The target is an HTH LytTR-type domain-containing protein from Paenibacillus.

Target sequence: MQLFLLNEDGESVWVNIEEICLIAPTAAGPAFTAANGALYRFPHTMEQLVQHFAGYGFDRLDRNAVVNMDAVKGYDPVQRKVYFDLPENRGDEGLYATVSGANVDKVKHMIIRESACQRSAYSAA

Starting minibinder sequence: SDEATLAKEKSKWNEILRKRKAGASKAELFAILDQMRQLAEQLSPKVRADMYEFLEMVYDMIQ

A model of the two together, with the target as the first chain:
Amino acid sequence: MQLFLLNEDGESVWVNIEEICLIAPTAAGPAFTAANGALYRFPHTMEQLVQHFAGYGFDRLDRNAVVNMDAVKGYDPVQRKVYFDLPENRGDEGLYATVSGANVDKVKHMIIRESACQRSAYSAA
Amino acid sequence: SDEATLAKEKSKWNEILRKRKAGASKAELFAILDQMRQLAEQLSPKVRADMYEFLEMVYDMIQ
Repeated sequence: MQLFLLNEDGESVWVNIEEICLIAPTAAGPAFTAANGALYRFPHTMEQLVQHFAGYGFDRLDRNAVVNMDAVKGYDPVQRKVYFDLPENRGDEGLYATVSGANVDKVKHMIIRESACQRSAYSAA
Repeated sequence: SDEATLAKEKSKWNEILRKRKAGASKAELFAILDQMRQLAEQLSPKVRADMYEFLEMVYDMIQ
């Protein structure tokens, strides 16, 4: 799906919704954030928009976060954050969205692997 | 070309944004949306389908 969004200069740009990672409400309307950090806005309320994006992998993960689940690169279960960049490619805190406790089941399968079982080399195997 | 037609669609969309800020009626905004829908017939099939989906979303929001 494509739509006209306003960029930071106030110019209308024809944008593919698949490029958007995160939609969050602001006082000036919903903000749309792309993986490269580009920021767009739409001059209407979020609630009517979210149903149109559900078919494109968007789901609400927190009060202030509607997330493109297809853009998630990993989930940190300690901080309850989803990330849109690989750990090695992001700065200290790259683009992320929080996950409420009620929504953890939506992202549990995306946990970055933390198992140490691959260390068979020092286990004398 | 799709690029030239999308430039015309963008111009009409900017007109909607300006007129909405100026307090234009729903009927006036719908008339511009109808012009955008007619203009979309000149788009290639994939881009036309994307434009139709966008316009349907906007119709729902203005209701």

All structures and binding effects described here are computed, not measured.

Which binds more tightly, the L17K, M61N candidate or its parent, the starting design?

Prediction: The parent, by far. Its L17 in helix 1 rests against target L6 and P43, and its M61 in helix 3 against target F42, H44 and L49. The candidate finds no reliable pose, probably because polar groups suit these largely nonpolar patches poorly.

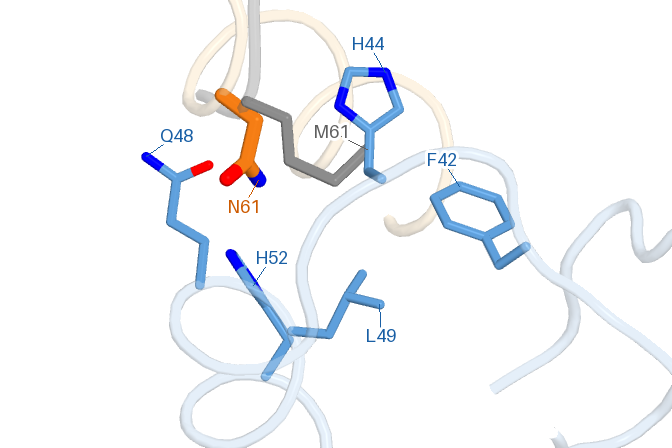
M61N laid onto the parent's pose near target F42, H44 and L49, with the old side chain gray, the new one orange and target residues blue. Each close-up shows one of several predicted models, with close polar atoms joined by dashes; some don't hold up in repeat predictions, and the text doesn't count them.

Do D34N and F54L improve binding, or are they a liability?

Prediction: They improve it, and this candidate becomes the parent. Position 34 in helix 2 has no lasting target contact either way. In helix 3, leucine keeps the phenylalanine's packing on target L3, F4 and F42 but loses W14. Binder D50 gains a hydrogen bond to the target's Q2 backbone, while binder R20 loses one to P43. Neither replacement can take the credit alone.

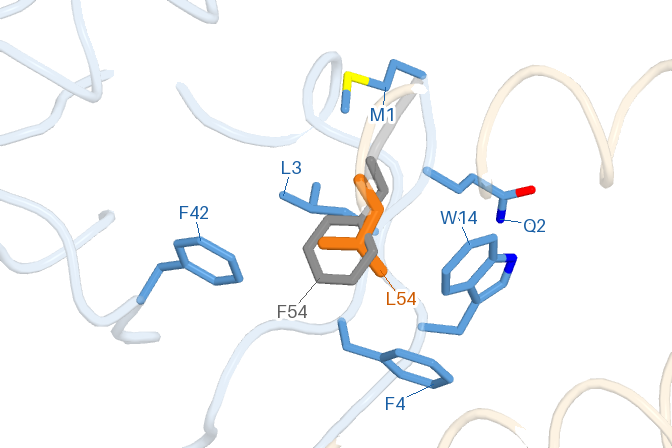
F54L beside target L3, F4, W14 and F42.

What does M57Q do to complex formation?

Prediction: It strongly disfavours it. M57 in helix 3 lies among target L3, F42, H52 and F53, and its backbone hydrogen-bonds to H44. Glutamine leaves no dependable pose. Although similar in length, it ends in an amide that is probably costly to bury among these rings.

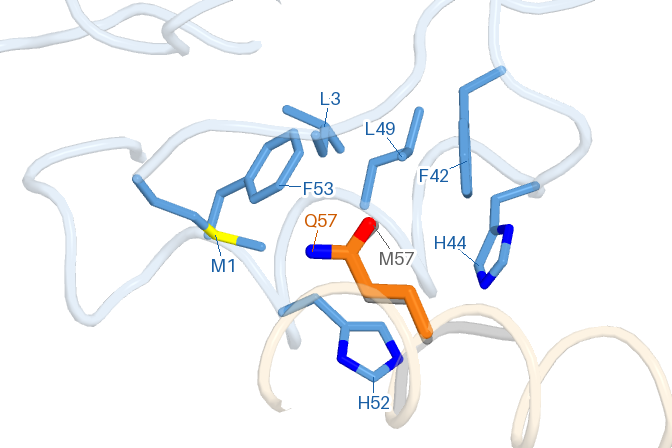
M57Q laid onto the parent's pose near target L3, F42, H52 and F53.

Compare the E53I, E56V candidate with the parent: which holds the target more tightly?

Prediction: The parent, by a wide margin. In helix 3, E53 leans on target M1 and E56 only grazes target H52, so these light contacts hardly explain why the candidate has no convincing pose. Both new residues branch at the beta carbon, which may unsettle the helix.

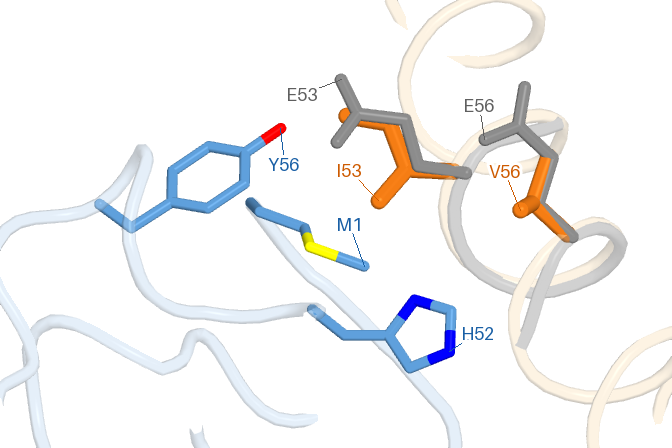
E53I and E56V laid onto the parent's pose near target M1, H52 and Y56.

Is the pairing of D50Q and M57K a help or a liability?

Prediction: A severe liability, with no clear binding arrangement. The parent's D50 in helix 3 meets target M1, Q2 and W14 and hydrogen-bonds to the Q2 backbone. Glutamine may disturb that fit, while lysine brings a charge to the aromatic surroundings of binder position 57.

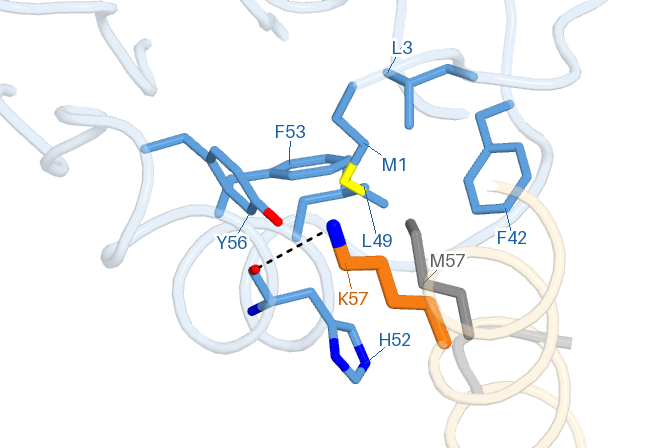
M57K among target L3, F42, H52 and F53.

How do M57Q and D60S together affect complex formation?

Prediction: It is heavily disfavoured, and no trustworthy pose emerges. D60 in helix 3 hydrogen-bonds to target H52, which a shorter serine may not reach. M57Q is already damaging alone, so this says little about serine.

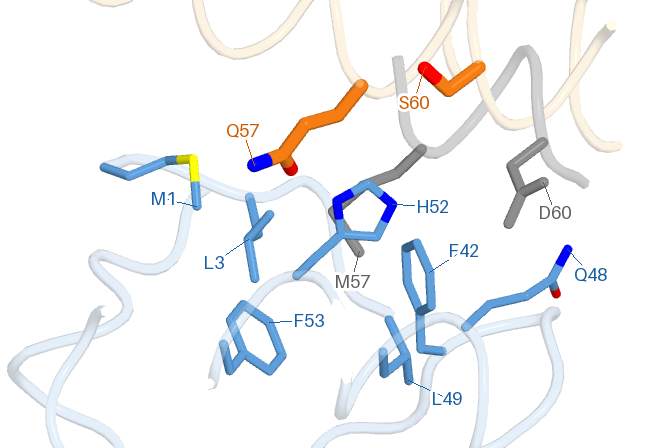
M57Q and D60S near target F42, L49, H52 and F53.

Which is the tighter binder, the parent or the K10H, D50E candidate?

Prediction: The parent, and the gap is large. K10 in helix 1 lies along target F4 and S12 and hydrogen-bonds to the S12 backbone. Histidine lacks its reach, while glutamate at 50 keeps the charge but moves it outward. Either could explain the loss of a defined pose.

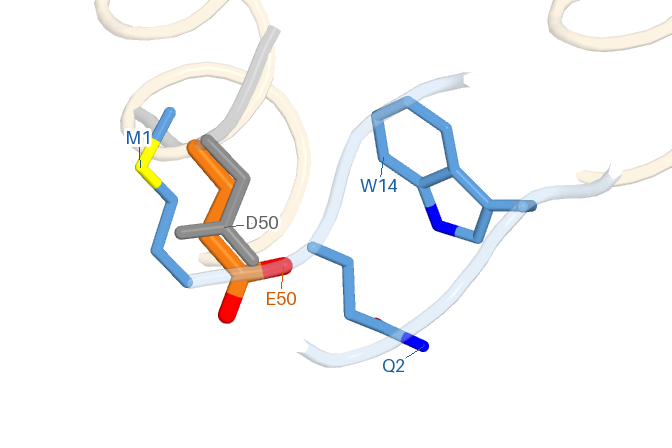
D50E laid onto the parent's pose near target M1, Q2 and W14.

Does M57L with D60S strengthen binding or weaken it?

Prediction: It weakens it sharply, leaving no reliable pose. Leucine is nonpolar, but may fit between target L3, F42, H52 and F53 less well than flexible methionine. The bond from binder D60 to target H52 is also at stake, so the cause is unresolved.

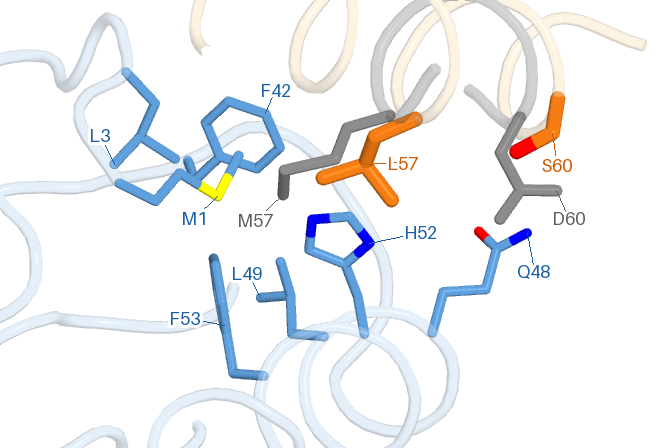
M57L and D60S near target L3, F42, H52 and F53.

What follows for complex formation from N14T and M57D?

Prediction: It is strongly disfavoured, with no settled pose. N14 in helix 1 hydrogen-bonds to target S12, and threonine may be too short to do so. Aspartate at 57 puts a charge where methionine meets target F42 and F53, probably a costly exchange.

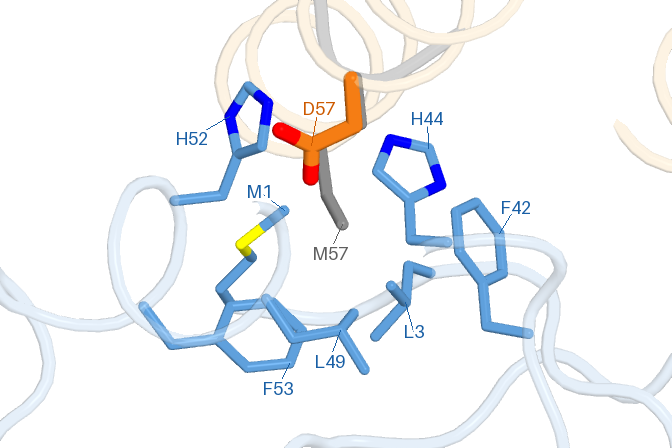
M57D laid onto the parent's pose near target L3, F42, H52 and F53.

Between the E9D, L54A candidate and the parent, which binds better?

Prediction: The parent, by a long way. Its E9 in helix 1 touches target F4, and its L54 meets target L3, F4 and F42. Shortening both probably strips packing from around F4, and the candidate does not dock convincingly.

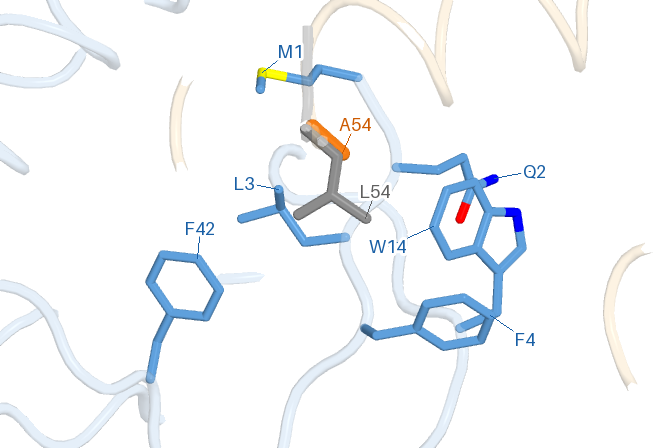
L54A beside target L3, F4 and F42.

Are W13F and E53Y an improvement or a liability?

Prediction: An improvement, and both carry forward. In helix 1, F13 keeps the tryptophan's packing on target F4 and F42, loses P43, and touches S12 instead of hydrogen-bonding to it. Where E53 meets only target M1, Y53 also reaches H52 and Y56 and hydrogen-bonds to the H52 backbone. That broader contact may help, though the replacements are not tested separately.

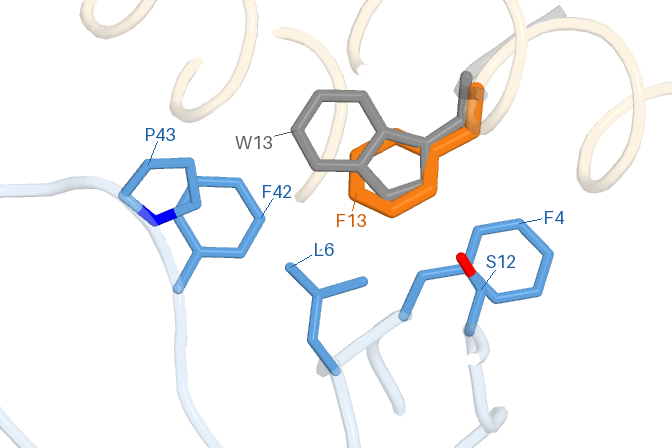
W13F beside target F4, S12, F42 and P43.

How does complex formation respond to V58K?

Prediction: It is greatly disfavoured, and no credible pose remains. V58 in helix 3 only brushes target F42, too little to explain the effect. A long, charged lysine may crowd the interface or disrupt the binder's own packing.

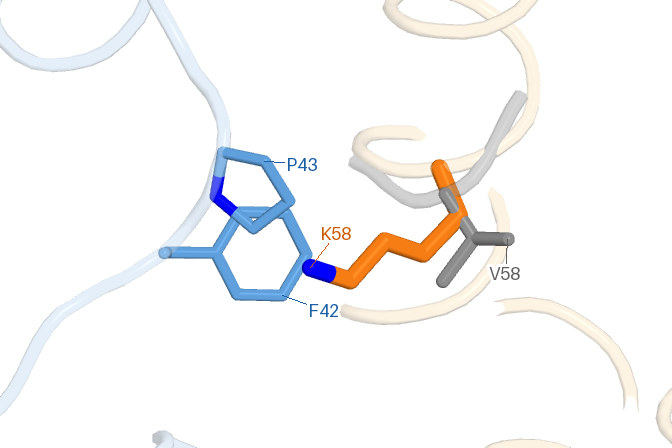
V58K laid onto the parent's pose near target F42 and P43.

Which grips the target more firmly, the K10I, Y53N candidate or the parent?

Prediction: The parent, by far. I10 still touches target F4 and S12 but lacks lysine's hydrogen bond to the S12 backbone. N53 keeps target M1 and hydrogen-bonds to Y56, but gives up the ring's packing on H52 and Y56 and the bond to the H52 backbone. These losses apparently outweigh the gains, which include binder L17 touching target P43.

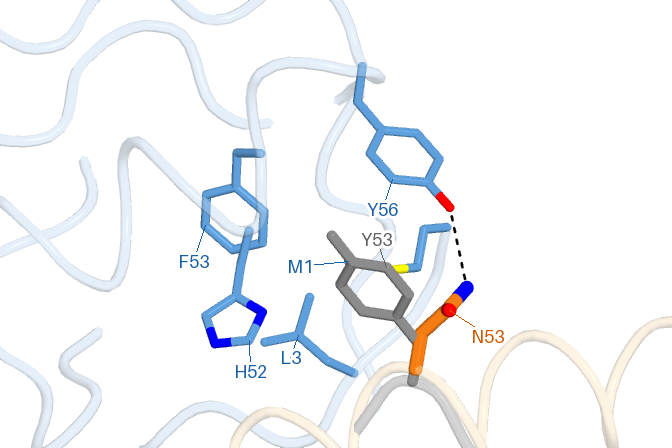
Y53N beside target M1, H52 and Y56.

Does L54F help binding or hinder it?

Prediction: It helps, and the restored phenylalanine joins the parent. Both side chains meet target L3, F4 and F42, so the contacts alone do not explain the gain. With binder F13 and Y53 present, the larger ring may fill this space better. The earlier gain with F54L came alongside D34N and in a different background.

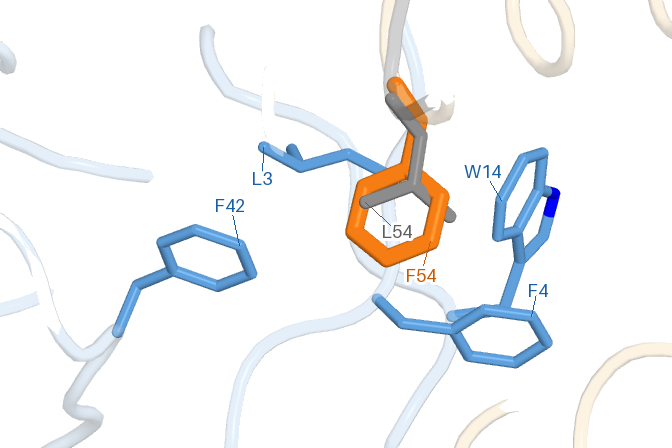
L54F beside target L3, F4 and F42.

What is the effect of D50V and D60S on complex formation?

Prediction: It is strongly disfavoured, with no dependable pose. Valine's side chain cannot hydrogen-bond to the target's Q2 backbone, and serine may fall short of target H52. Polar anchors at both ends of the helix 3 contact surface are probably weakened together.

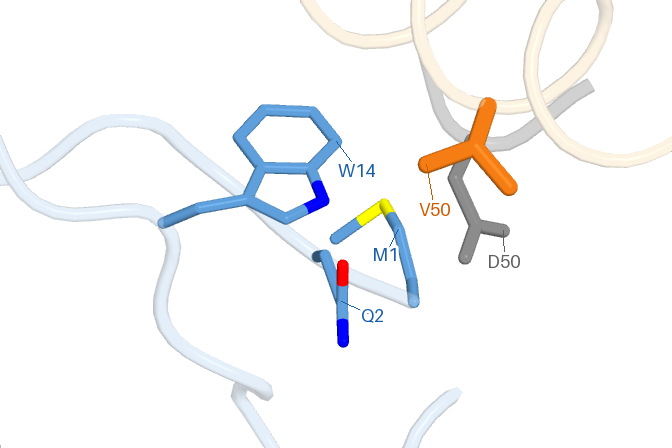
D50V beside target M1, Q2 and W14.

Set the F54N, D60L candidate against the parent: which binds more tightly?

Prediction: The parent, by a large margin. Asparagine puts a small polar group against target L3, F4 and F42, while leucine's side chain cannot hydrogen-bond to target H52. Either mismatch could account for the lack of a convincing pose.

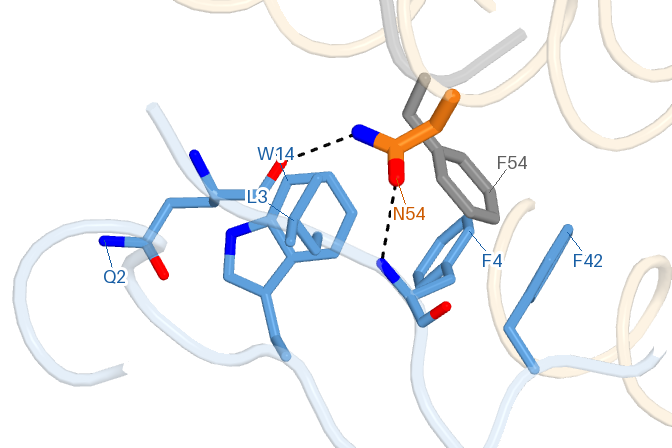
F54N beside target L3, F4 and F42.

The best design overall is the L54F candidate, which differs from the start by W13F, D34N and E53Y. It is predicted to bind far better than the start, with a confidently modelled interface.

Final sequence: SDEATLAKEKSKFNEILRKRKAGASKAELFAILNQMRQLAEQLSPKVRADMYYFLEMVYDMIQ

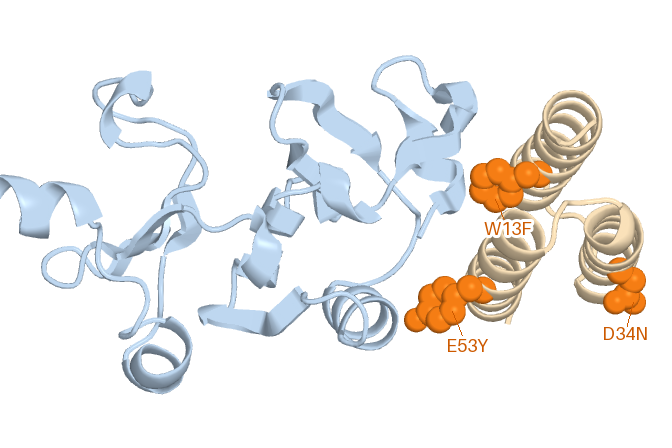
The final complex, with the target pale blue, the binder pale orange and side chains that differ from the start as orange spheres.

The predictions favor a nonpolar centre on binder helices 1 and 3. Phenylalanines at 13 and 54 cover target F4 and F42, and methionine at 57 sits among target L3, F42, H52 and F53. Beside them, tyrosine at 53 spans target M1, H52 and Y56, while binder L6 and M51 meet target W14, L17 meets target L6, and M61 meets target P43.

Around that centre, they favor keeping the hydrogen-bonding side chains: binder K10 and N14 to target S12, D50 to the target's Q2 backbone, and D60 to target H52. These are only ever replaced in pairs with another change, so their individual worth is uncertain.

The clearest things to avoid are glutamine at binder position 57 and lysine at 58, each predicted to be very damaging alone. Paired replacements also argue against a charge at 57, a small or polar residue at 54, and polar residues at both 17 and 61.